The target was ribonuclease H from Helicobacter acinonychis.

Target sequence: MQEIEIFCDGSSLGNPGPGGYAAILRYKDKEKIISGGEKFTTNNRMELRALNEALKILKRPCHITLYSDSQYVCQAINVWLIGWQKKNFAKVKNVDLWKEFLEVSKGHSIVAIWIKGHNGHAQNERCDSLAKLEAQKWVKTTT

Starting binder: DLREIYRRAREQARGMTREQLERFLRRVLRAYRRARRRGNTRRYRIFLVMYRALRRYKREYFQ

The predicted pose of the binder on its target:
Amino acid sequence: MQEIEIFCDGSSLGNPGPGGYAAILRYKDKEKIISGGEKFTTNNRMELRALNEALKILKRPCHITLYSDSQYVCQAINVWLIGWQKKNFAKVKNVDLWKEFLEVSKGHSIVAIWIKGHNGHAQNERCDSLAKLEAQKWVKTTT
Amino acid sequence: DLREIYRRAREQARGMTREQLERFLRRVLRAYRRARRRGNTRRYRIFLVMYRALRRYKREYFQ
């Protein structure tokens, strides 16, 4: 199986509000960048959507190292998700995106590395900037 | 920075039961062994640091 690095970030301009996501997929010396957004969302939803959209790009099973500054996403992937599945996601937020994650992550192995935002991780800083730019595209400027 | 990875791994462990921590340790150990076998020095160091942080936390707080 191939070894893939994924760098993710999400941002929103309110709770809920306009939001954006970005991810960078890195394989050896090649990178692929994706981004997008939506009009009414939250920061946690954009963090998870970044990952889901990145996983949809992969065409075969991979060993994935995820770099994210989101404690929510990292703890869920590393620890909580198994328990949430056992309880059929009772009292869990963002269930639609977590169920999507289970589908798009099938066959992959994923370990999340929880990193500090805005410090020492160039790819995550790129993702942060792109996510904020995407969020701005969804800000309504009409009167 | 490997020191930040160490601290963050310990902080993540605070939210875990013994069973959750042991399960995650096994996943991290597998990732470490894969990276070592493939000669990926950067990734091997990251997983080693995580493994050490989690194992030390287990010893300190779960016996």

All structures and binding effects were computed rather than measured, with designs compared by a model's score for the interface.

## Step 1: position 12

Q12->M, in binder helix 1, was predicted to be advantageous. Methionine gave up glutamine's side-chain hydrogen bond to target Q75 but kept the backbone one and still packed against Q75 and W114. A flexible, nonpolar side chain probably suited the neighbouring indole better. This variant became the parent.

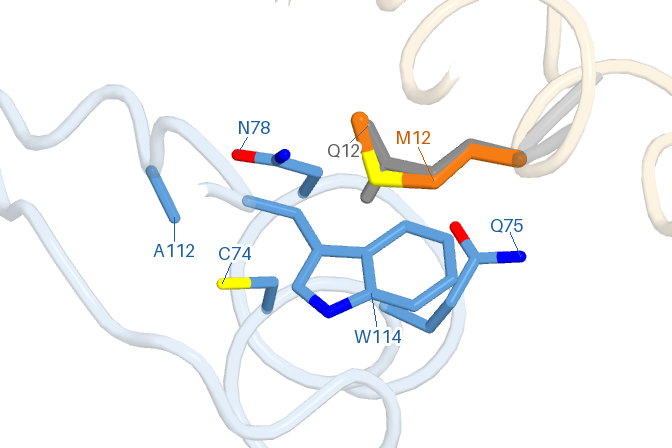
Q12->M beside target Q75 and W114, with the old side chain gray, the new one orange and target residues blue. In every panel, a dashed line is a polar contact in that particular model; some don't hold up in repeat predictions, and the text doesn't count them.

## Step 2: positions 8 and 12

R8->N with the reversion M12->Q left computed binding about level, and the parent was kept. Binder R8 had rested against target W114 and I115, whereas the shorter N8 packed against W114 and hydrogen-bonded to its backbone. That bond may have offset the loss of methionine.

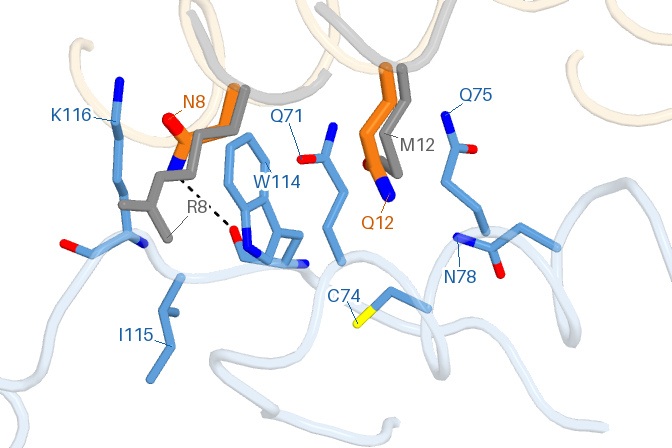
R8->N and M12->Q near target Q75, W114 and I115.

## Step 3: positions 24 and 43

F24->N with R43->S caused a large predicted loss and was discarded. In the parent, binder F24 lay against target N78 and V111, and binder R43 formed salt bridges with target E3 and E5. The variant could not be placed reliably, so its contacts were unknown, and either removal could have contributed.

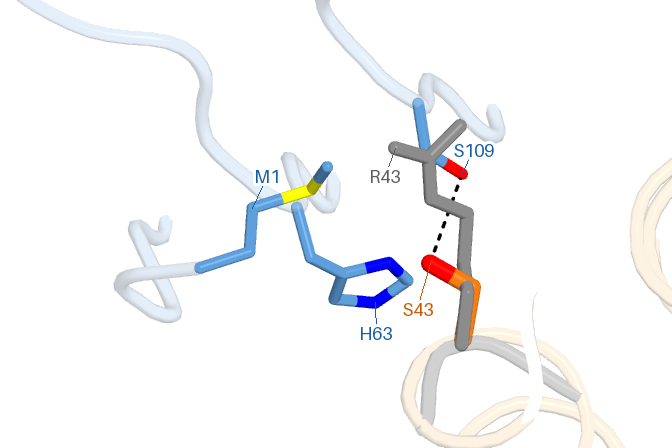
R43->S near target M1, H63 and S109, with the old binder superimposed on the new pose.

## Step 4: positions 12 and 27

Computed binding fell sharply with M12->Q and R27->K, and the pair was not adopted. Binder Q12 regained its side-chain hydrogen bond to target Q75. Binder K27 bonded to the target backbone at I77 and I110, rather than N78 and I110, and packed against V111, which binder F24 no longer did. These modest shifts did not explain so large a drop.

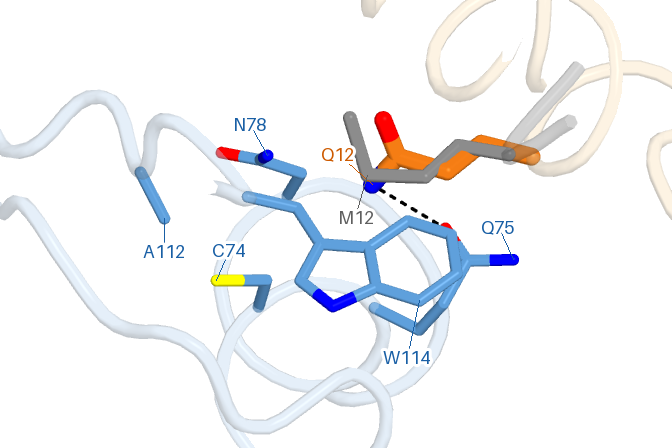
M12->Q among target Q75, N78 and W114.

## Step 5: positions 4, 8 and 16

E4->I, R8->W and M16->W were together predicted to be tolerated. Binder position 4 remained peripheral, W8 extended its reach to target K116 and N119, and binder W16 added a hydrogen bond to target Q75 while staying against V79. Losses elsewhere, including the salt bridge from binder R34 to target E3, may have cancelled the added packing. The parent was unchanged.

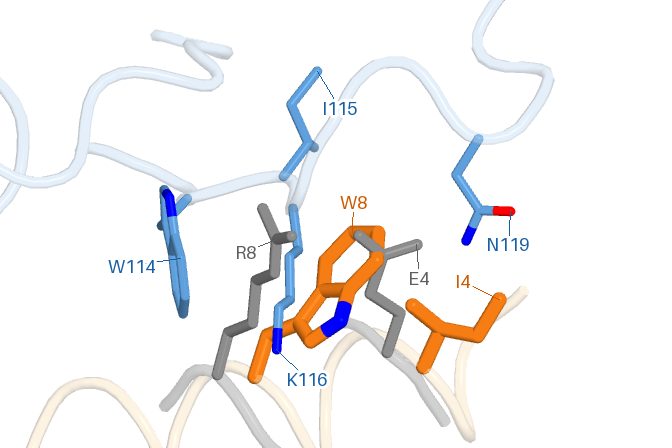
R8->W and E4->I near target W114, I115, K116 and N119.

## Step 6: positions 23 and 24

The helix 2 pair R23->V and F24->T was far inferior by the score and was dropped. Binder position 23 only grazed target I82 before and after. Binder T24 hydrogen-bonded to the backbone of target N78 but lacked phenylalanine's packing against N78 and V111, suggesting that a small polar residue could not replace hydrophobic bulk here.

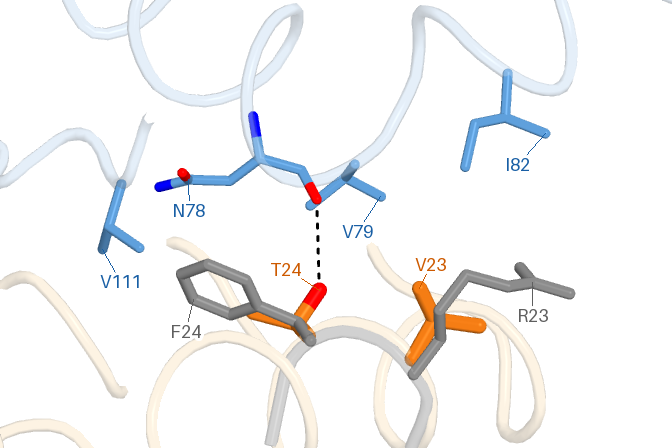
F24->T and R23->V facing target N78, V79, I82 and V111.

## Step 7: positions 24 and 42

F24->L with R42->Q made little difference to computed binding, so the parent stood. Binder L24 still packed against target N78, though not V111, and apparently supplied enough nonpolar bulk. Binder Q42 lost the salt bridge to target E5 but also removed a positive charge near target R26, effects that may have balanced.

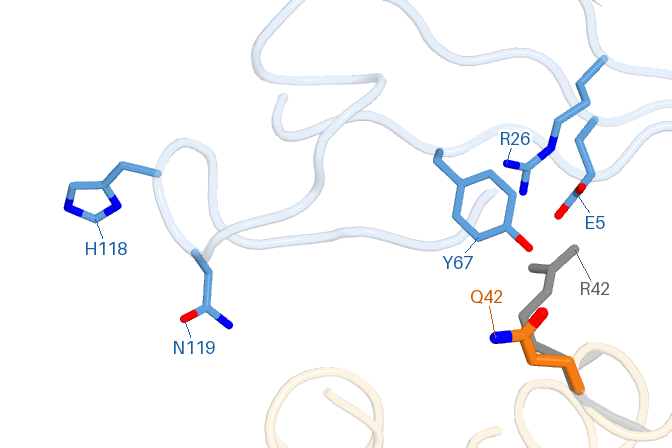
R42->Q near target E5, R26 and Y67.

## Step 8: positions 5, 8 and 42

I5->W, R8->F and R42->M were jointly predicted to be severely damaging and were rejected. Binder W5 spread beyond target I113 to Y67, I115 and H121, while binder F8 left target W114 and binder M42 had no stable partner. Salt bridges from binder positions 38 and 42 to target E3 and E5 disappeared. The rings may have shifted the binder unfavourably, although no substitution was isolated.

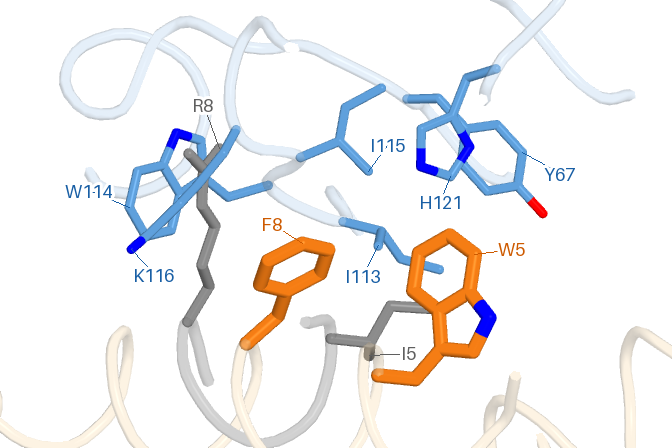
R8->F and I5->W against target Y67, I113, I115 and H121.

## Step 9: position 20

Q20->I alone produced a large predicted loss and was not retained. Both side chains packed against target V79, so the local contact offered no explanation. Elsewhere, binder M12 lost its backbone hydrogen bond to target Q75, and binder R8 and I46 parted from target I115 and Y67, respectively. The branched side chain may have altered how the helices sat.

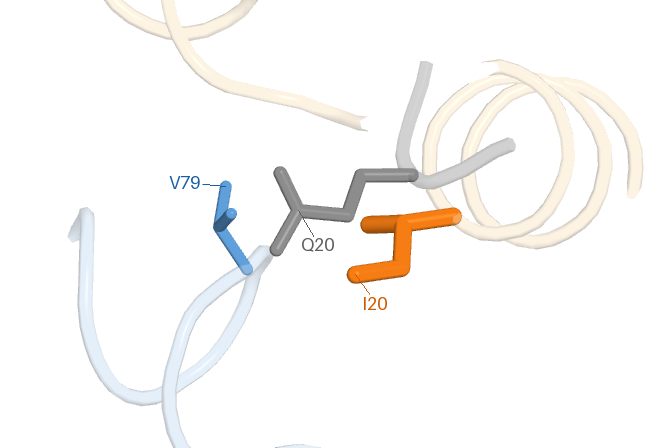
Q20->I beside target V79.

## Step 10: positions 8, 23 and 27

R8->I, R23->Y and R27->M were together neutral by the score and were not carried forward. Binder I8 added packing against target I113, and binder Y23 engaged target I82 more fully. Binder M27 traded hydrogen bonds to the target backbone for packing against N78 and V111. Nonpolar contact seemingly compensated for the polar bonds lost.

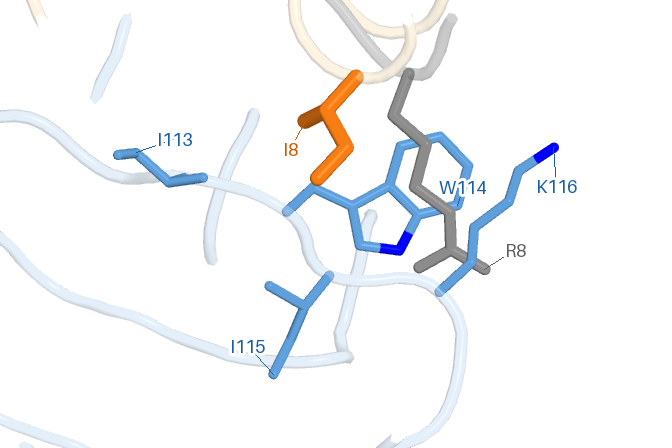
R8->I alongside target I113, W114 and I115.

## Step 11: positions 38 and 42

Computed binding went down with R38->S and R42->F, leaving the parent in place. Binder S38 lost arginine's salt bridge to target E3 and hydrogen bond to the M1 backbone. Binder F42 packed against target Y67 instead of pairing with E5. Since step 7 had tolerated removing R42, losing R38 was the likelier cause.

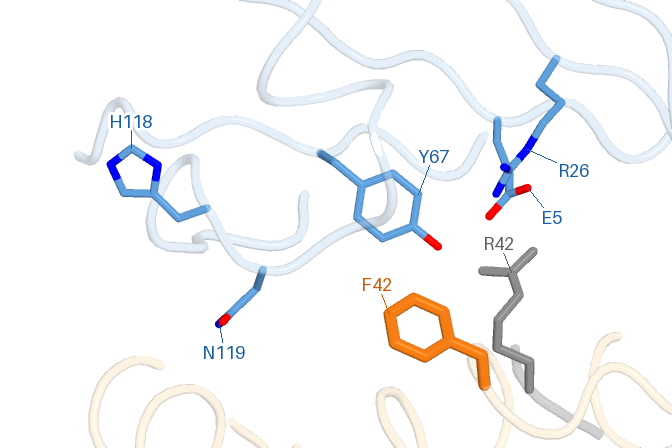
R42->F near target E5, R26 and Y67.

## Step 12: positions 5, 8 and 27

I5->L, R8->N and R27->K gave a predicted gain, and all entered the parent. Binder L5 largely withdrew from target I113, while binder N8 exchanged packing against target I115 for a hydrogen bond to the W114 backbone. Binder K27 kept the bond to target I110, lost that to N78 and packed against V111. Given the contrast with step 4, lysine's effect probably depended on the accompanying residues.

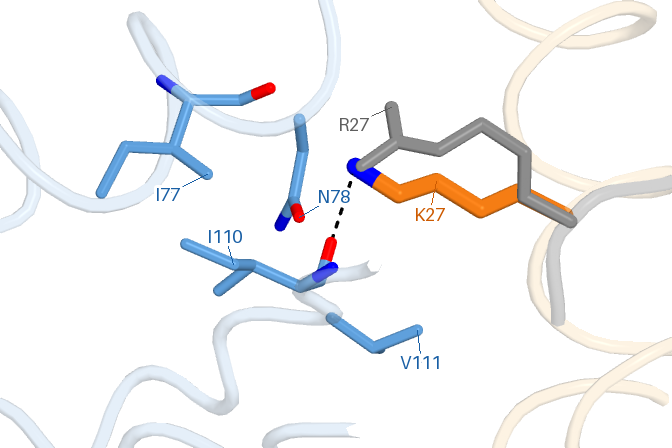
R27->K among target I77, N78, I110 and V111.

## Step 13: positions 41, 43 and 50

In helix 3, T41->I, R43->S and M50->V were predicted to be tolerated, without displacing the parent. Binder position 41 had no lasting contact either way, S43 lost arginine's bonds to target E3 and T65, and binder V50 scarcely reached target I113. New contacts from binder N40 and I46 may have compensated. This tolerance pointed to F24->N as the main liability in step 3.

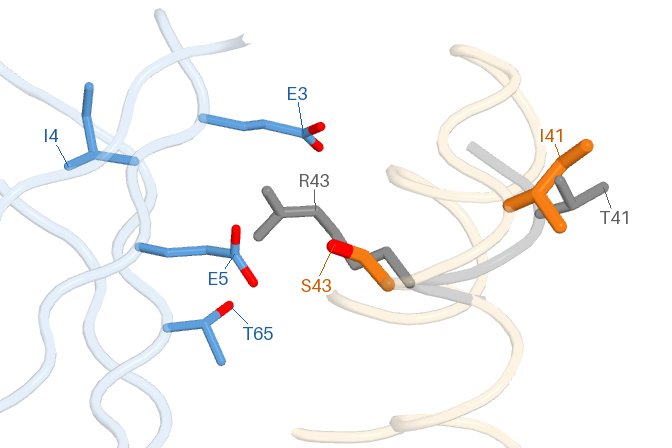
R43->S and T41->I near target E3, E5 and T65.

## Step 14: positions 20, 27 and 46

The variant with Q20->L, K27->M and I46->M was inferior by the score and was set aside. Binder L20 stayed against target V79, and binder M46 packed more fully against target Y67 and I113, but binder M27 lost the hydrogen bond to target I110. Because M27 had been tolerated in step 10, and replacing Q20 had been costly in step 9, position 20 was the more plausible cause.

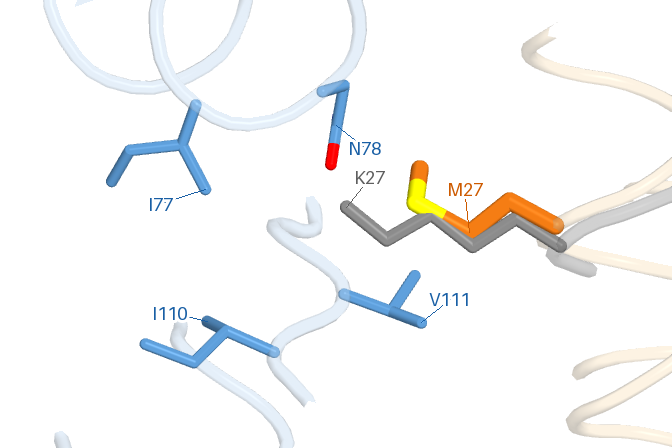
K27->M beside target N78, I110 and V111.

## Step 15: positions 11 and 43

Computed binding rose with E11->I and R43->Y, and both were kept. Binder I11 remained against target W114 but gave up a salt bridge to K116. Binder Y43 replaced arginine's bonds to target E3 and T65 with hydrogen bonds to E5 and Y67, packing against both and T65. A ring bearing a hydroxyl plausibly suited this partly polar strand surface, although the substitutions were not tested separately.

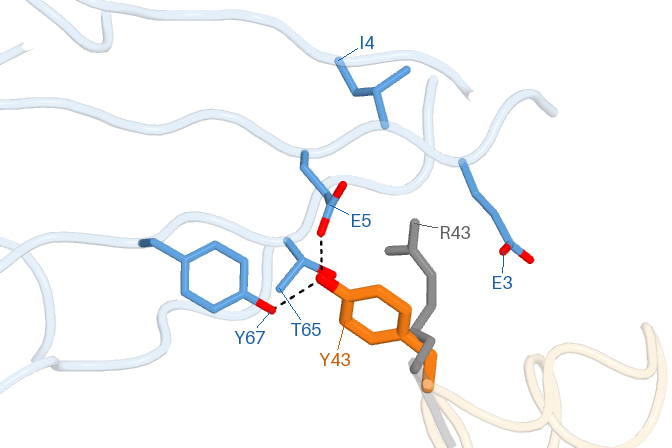
R43->Y over target E3, E5, T65 and Y67.

## Final design and target preferences

The best design came from step 15 and carried I5->L, R8->N, E11->I, Q12->M, R27->K and R43->Y. It was far superior to the start by the score, and its interface was confidently predicted.

Final binder: DLRELYRNARIMARGMTREQLERFLRKVLRAYRRARRRGNTRYYRIFLVMYRALRRYKREYFQ

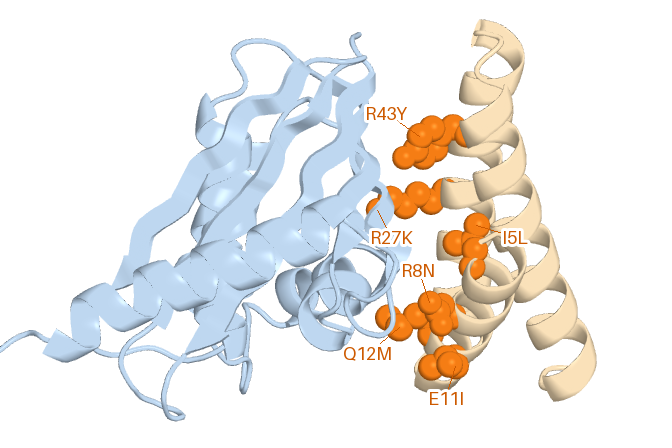
The final complex, with the target pale blue, the binder pale orange and side chains that differ from the start as orange spheres.

Around target W114 and Q75, the predictions favoured methionine at binder position 12, the only gain isolated to one substitution. The backbone-bonding N8 and nonpolar I11 of the binder were favoured there within combinations. Against target N78, V79 and V111, the preference was for a sizeable hydrophobic residue at binder position 24, phenylalanine or leucine, with glutamine at 20. Position 27 accepted several long side chains depending on context, with lysine bonding to the target I110 backbone in the final design.

Near the acidic target residues E3 and E5, the predictions favoured keeping binder R38 and, alongside I11, placing tyrosine at 43, while the charge at 42 appeared dispensable. They argued against small polar residues at 24, isoleucine or leucine at 20, and paired aromatics at 5 and 8, although only Q20->I was tested alone. Added bulk or extra contacts did not reliably raise computed binding.